The target is a HalOD1 output domain-containing protein from Halorussus.

Target sequence: MIDDSDSRLGRVEHDPTTGTYYTNHAGEDAPPSAVVPNALAEITDRRIESLRPLQQVVDPDALDQVFDESAVDDADEVDVSFVYVGFEVNVSSSGVIVLEPVDDEE

Starting nanobody, numbered sequentially along the chain: QVQLVEYGGGSVQAGGYLRLSCVASGSDSNLYGMGWYRQAPGKERELVASIVGEAMFIYADSVKGRFTISRDNAKNTVYLQMNSLKPEDTAVYYCAAKEGYDKSGYYWGQGTQVTVSS

The predicted pose of the binder on its target:
Amino acid sequence: MIDDSDSRLGRVEHDPTTGTYYTNHAGEDAPPSAVVPNALAEITDRRIESLRPLQQVVDPDALDQVFDESAVDDADEVDVSFVYVGFEVNVSSSGVIVLEPVDDEE
Amino acid sequence: QVQLVEYGGGSVQAGGYLRLSCVASGSDSNLYGMGWYRQAPGKERELVASIVGEAMFIYADSVKGRFTISRDNAKNTVYLQMNSLKPEDTAVYYCAAKEGYDKSGYYWGQGTQVTVSS
């Protein structure tokens, strides 16, 4: 019996009409720098250690600091976006992460 | 020592557009991040948009979809394309730059006025 102890981290919902995936980050429980690679591993059906390390694309500490309590200013609604593992990743201060494939050249 | 000069401010009607630019000089190889803040009368200065590192883009929700930040590494210049402008976008816009990720301080430009009329 496989225990899915990481089912909260990076678990994605898929909109097949748009090809868009959705997941969430949750403060200290699930920072964006942990959630994003786990979500993309699930989306691409790859082991997380086989993905390009996030830090080769963006600074994971900088990413997390935008949404961490250490940022102090908790008021601003902001979004962070970057491209990683063939997806455009958008991280919202609302807790939503949107992942869209970027291999479409149209 | 980094110096930042803003260009492109002015007055436009609601629904219009402006493009701001900010040219950095002094130490361009050390600029980890560049971005735009704004301050309206009676309000605190707030983030508008920022590029951190090479590929991380940050936008305030109030401007997402209307404003686009971009960077020209060859000219050491950051741009802010401002579309679908609203009267609430009226503010002094400041260019800001950081030398390192963990530094708390910013270099600031003198600011450029953007006024959006109804």

Every structure and every effect on binding described here is predicted by computation rather than measured.

## Mutant 1: position 101

The first edit is Y to I at position 101, in the binder's CDR3 loop. The tyrosine lies against target D59, D61 and A62, and hydrogen-bonds to Q65 and to the backbone of D61 and A62.

The edit is predicted to be roughly affinity-neutral, so the starting nanobody remains the working design. Isoleucine only grazes target D59, which suggests that the tyrosine's contacts bring little net benefit.

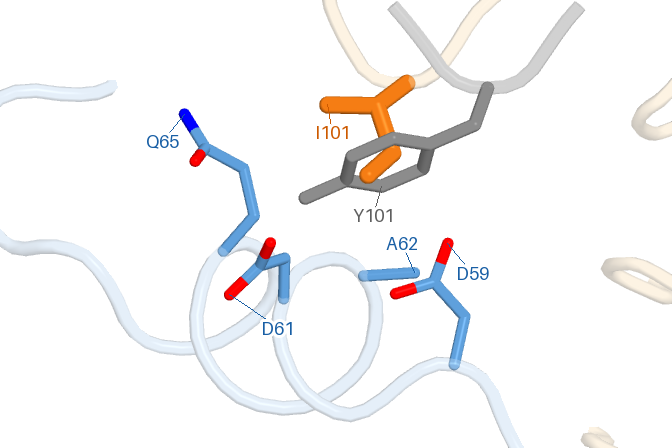
Y to I at position 101, with the old side chain gray, the new one orange, and target D59, D61, A62 and Q65 blue. Here and below, any dashes link polar atoms that lie close in one sampled model; only those that persist from model to model count as bonds in the text.

## Mutant 2: position 57

In CDR2, binder F57 shares a backbone hydrogen bond with target S81. The edit F to W at position 57 enlarges its aromatic side chain.

The model indicates impaired binding. It gives no reliable placement for this mutant, so poor accommodation of the larger ring is only a possible cause.

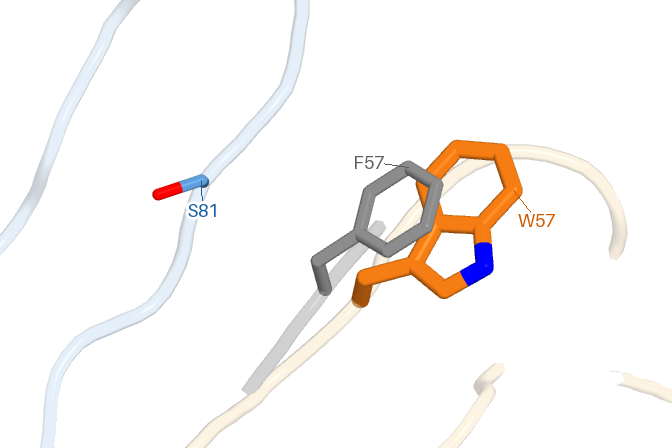
F to W at position 57, beside target S81.

## Mutant 3: position 58

The neighboring binder residue, I58, rests against target V80. The edit I to Y at position 58 substitutes a ring bearing a hydroxyl.

The predicted change in binding is a decrease. The new contacts are uncertain, but tyrosine may be too bulky for the space beside V80.

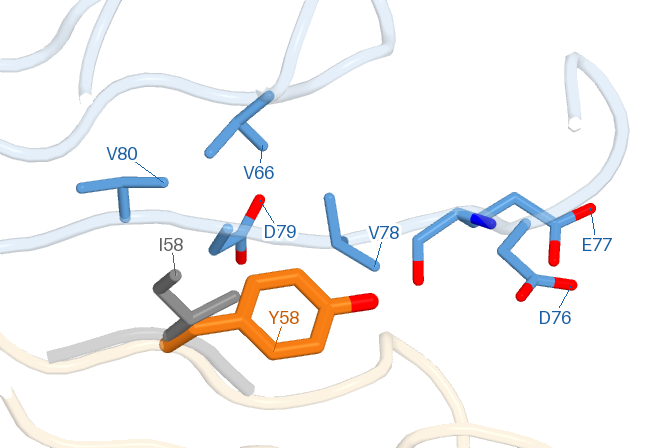
I to Y at position 58, overlaid on the earlier pose near target V66 and D76 through V80.

## Mutant 4: position 56

The edit M to T at position 56 shortens a CDR2 side chain that nestles among target V58, A62, L63 and V80.

On evaluation, this mutant is predicted to bind more weakly than the working design. No dependable complex emerges. Threonine, short and polar, probably cannot cover this hydrophobic patch as methionine does.

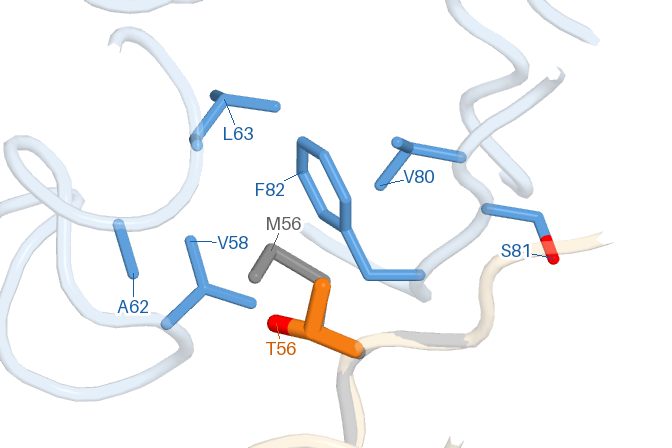
M to T at position 56, overlaid on the earlier pose near target V58, A62, L63 and V80.

## Mutant 5: position 56

The edit M to L at position 56 offers the same target patch a nonpolar residue of similar volume.

The mutant is expected to lose affinity. Its position on the target is unresolved, but hydrophobicity alone seems insufficient: branched leucine may lack the reach and flexibility of methionine.

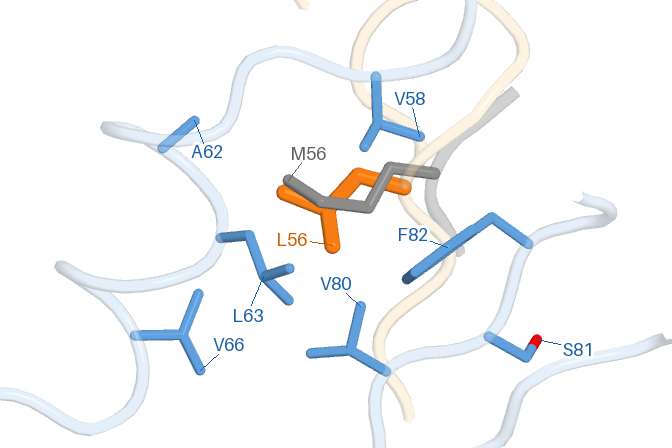
M to L at position 56, overlaid on the earlier pose near target V58, A62, L63, V66 and V80.

## Mutant 6: position 57

The edit F to Y at position 57 adds a hydroxyl to the residue whose backbone pairs with target S81.

The prediction classes it as affinity-reducing. No trustworthy pose is available to show why, though the added length or polarity may be unwelcome.

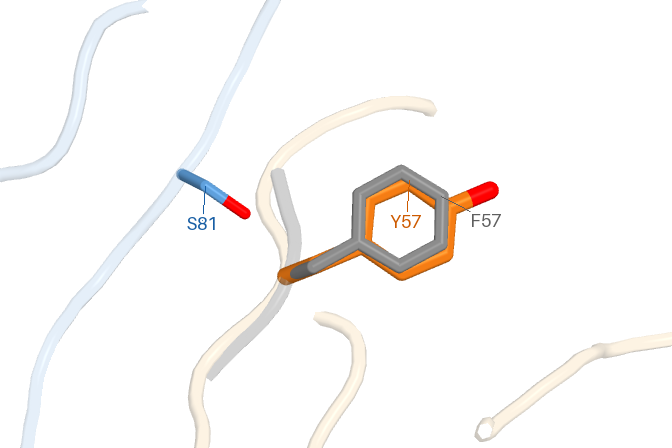
F to Y at position 57, beside target S81.

## Mutant 7: position 59

Binder Y59, in CDR2, makes a backbone hydrogen bond with target D79. The edit Y to H at position 59 gives it a smaller, more polar ring.

The model indicates improved binding, and this mutant becomes the working design. Histidine makes the same backbone bond, so the contacts do not explain the gain.

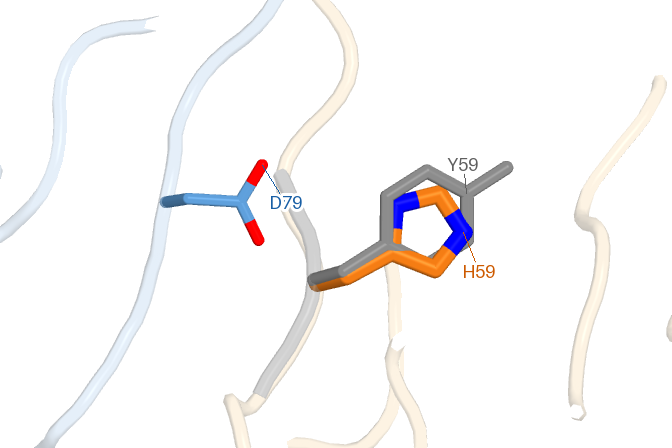
Y to H at position 59, beside target D79.

## Mutant 8: position 56

The edit M to L at position 56 is now made with binder H59 present. The methionine still touches target V58, A62, L63 and V80.

The computed change in binding is a large decrease, and again the mutant cannot be placed reliably. A loss in both backgrounds strengthens the inference that methionine's shape matters.

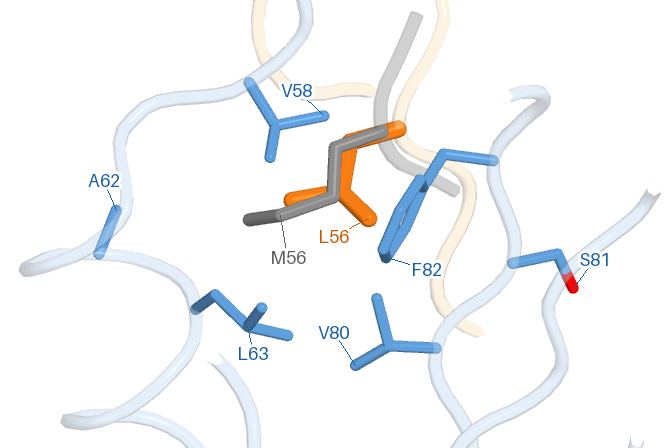
M to L at position 56, overlaid on the earlier pose near target V58, A62, L63 and V80.

## Mutant 9: position 101

The edit Y to K at position 101 introduces a positive charge into CDR3. In the current working design, the tyrosine only brushes target D59.

This mutant is predicted to bind more strongly and becomes the working design, carrying H59 and K101. Lysine lies against target D59 and forms salt bridges with target D59 and D61. Charge pairing, which neither tyrosine nor isoleucine offers, is the likely reason.

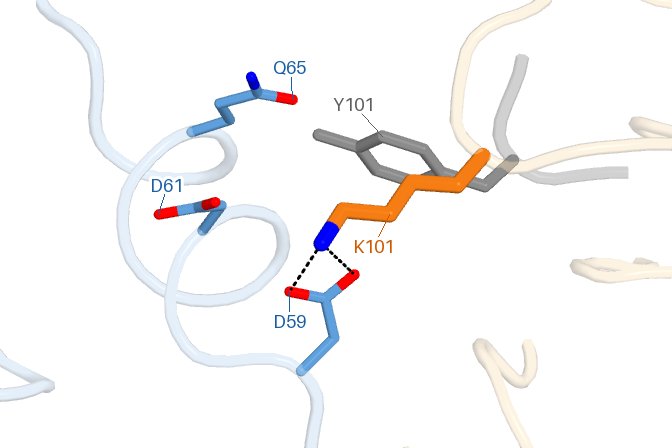
Y to K at position 101, with target D59, D61 and Q65.

## Mutant 10: position 57

The edit F to S at position 57 puts a small polar side chain on the backbone that pairs with target S81.

The mutant is expected to lose affinity. The backbone bond survives, so the contacts leave the loss unexplained. The phenyl ring may help support the binder's local structure.

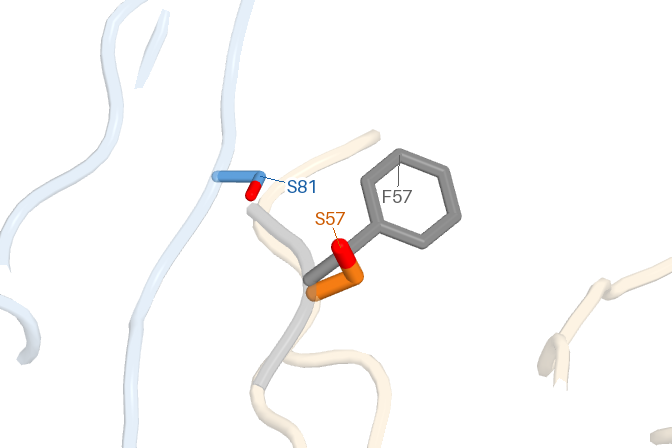
F to S at position 57, beside target S81.

## Mutant 11: position 58

The edit I to N at position 58 replaces the hydrocarbon touching target V80 with an amide of similar size.

It is predicted to be strongly affinity-reducing, and no clear binding geometry emerges. Asparagine would probably give up water beside this nonpolar surface without gaining hydrogen bonds in return.

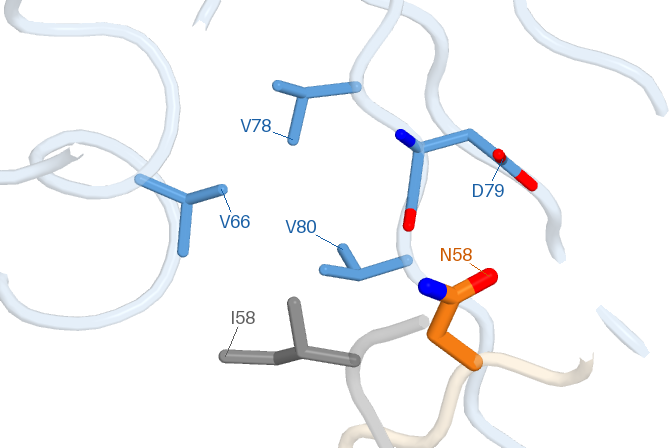
I to N at position 58, with target V66, V78, D79 and V80.

## Mutant 12: position 57

The edit F to M at position 57 puts a flexible, nonpolar chain on the residue paired with target S81.

The model indicates essentially unaltered binding, and the working design keeps F57. The backbone bond persists. An aromatic ring appears dispensable when a suitably shaped hydrophobic group replaces it.

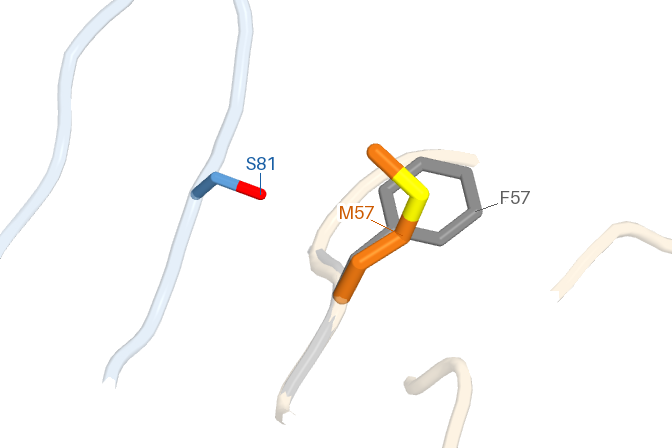
F to M at position 57, beside target S81.

## Mutant 13: position 58

The edit I to V at position 58 trims one carbon from the side chain resting on target V80.

The predicted change in binding is negligible, and I58 stays. Valine still meets V80. Set beside tyrosine and asparagine, it suggests a preference for compact aliphatic residues.

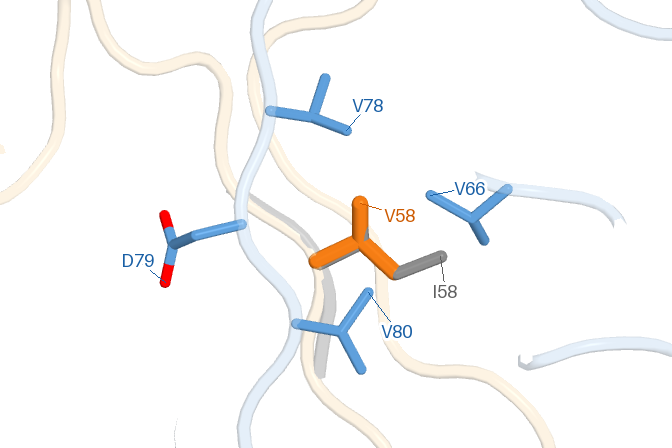
I to V at position 58, with target V66, V78, D79 and V80.

## Mutant 14: position 104

The edit S to P at position 104 restricts the CDR3 backbone at a residue with no persistent target contact.

This mutant is computed to bind about as strongly as the working design and is not carried forward. Proline makes no lasting contact either, and the loop apparently tolerates its rigidity.

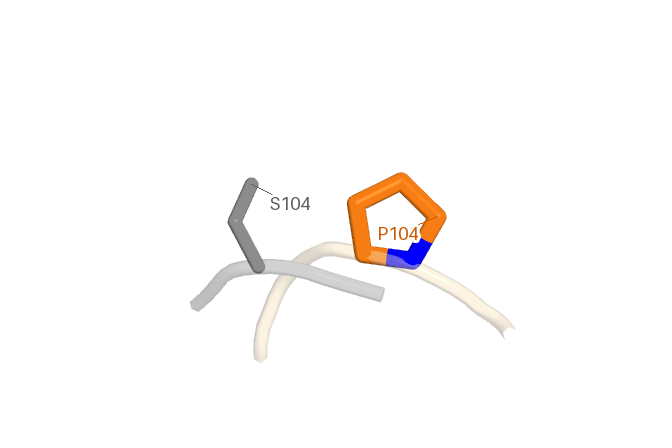
S to P at position 104, with no target residue near enough to show.

## Mutant 15: position 59

The edit H to Y at position 59 restores the original residue, now alongside binder K101. The histidine's backbone pairs with target D79.

The mutant is expected to lose affinity, so H59 stays. Tyrosine retains the backbone bond. The preference for histidine thus holds with either residue at position 101, although the contacts still offer no reason.

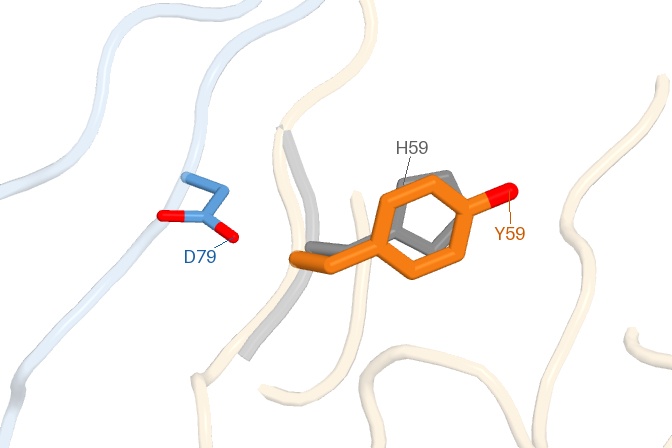
H to Y at position 59, beside target D79.

## Mutant 16: position 32

In CDR1, binder Y32 hydrogen-bonds to target D59. The edit Y to K at position 32 brings another positive charge near this acidic region.

The prediction marks it as strongly affinity-reducing. The hydrogen bond disappears, and lysine finds no stable partner on the target. The rigid ring probably holds a hydrogen-bond donor where the flexible chain does not.

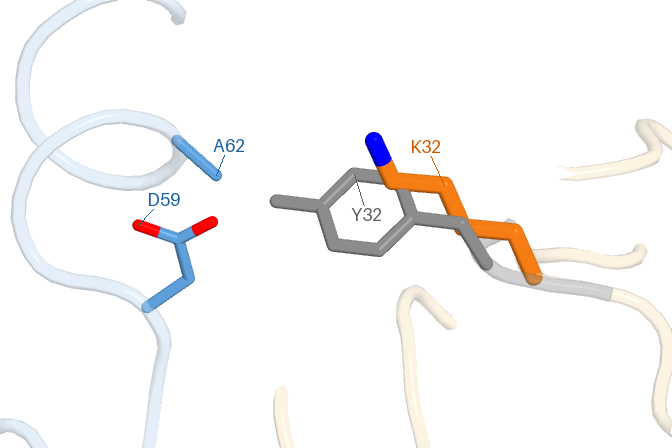
Y to K at position 32, with target D59 and A62.

## Mutant 17: position 57

The edit F to V at position 57 gives the backbone partner of target S81 a small, beta-branched side chain.

The model indicates greatly impaired binding. The backbone bond remains, so the contacts do not account for the loss. Since methionine is tolerated, valine may be too short or branch too near the backbone.

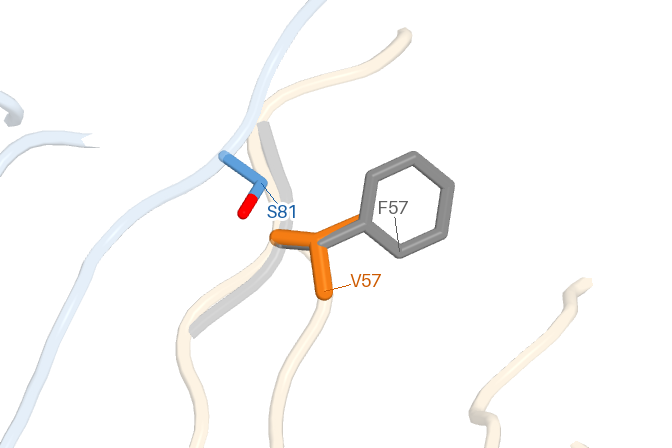
F to V at position 57, beside target S81.

## The final design and the target's preferences

The best design is mutant 9, which combines Y to H at position 59 with Y to K at position 101. It is predicted to bind far better than the starting nanobody, and its interface is modelled with moderate confidence.

Final sequence: QVQLVEYGGGSVQAGGYLRLSCVASGSDSNLYGMGWYRQAPGKERELVASIVGEAMFIHADSVKGRFTISRDNAKNTVYLQMNSLKPEDTAVYYCAAKEGKDKSGYYWGQGTQVTVSS

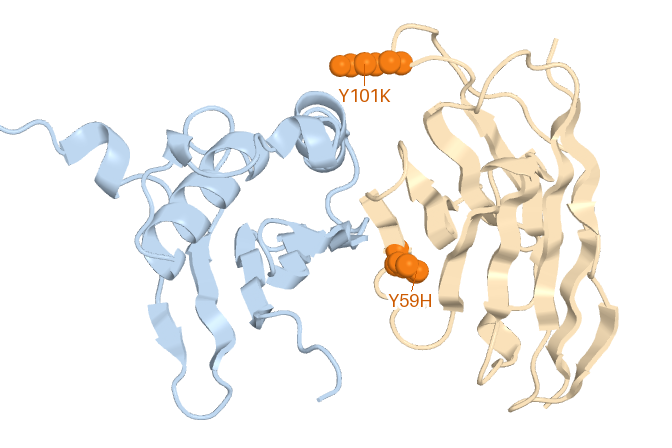
The final complex, with the target pale blue, the binder pale orange, and the changed side chains H59 and K101 as orange spheres.

The predictions favor a binder whose backbone pairs along a target strand: binder F57, H59 and D61 bond to target S81, D79 and the adjoining E77, respectively. Side chains matter even here. Position 57 favors phenylalanine or methionine over tryptophan, tyrosine, serine and especially valine, while position 59 favors histidine over tyrosine. In the binder's framework, K64 forms a salt bridge with target D79, and D61 sits near the like charges of target E77 and D79, but neither position is tested.

At the target's hydrophobic patch, the predictions favor methionine at binder position 56, with neither leucine nor threonine an adequate substitute. Binder position 58 calls for isoleucine or valine against target V80, and bulky or polar replacements are best avoided.

At target D59 and D61, the predictions favor lysine at binder position 101 for salt bridges, with tyrosine kept at position 32 for its hydrogen bond to D59. Lysine at position 32 is strongly disfavored: positive charge appears to help only where the side chain can engage an acidic partner.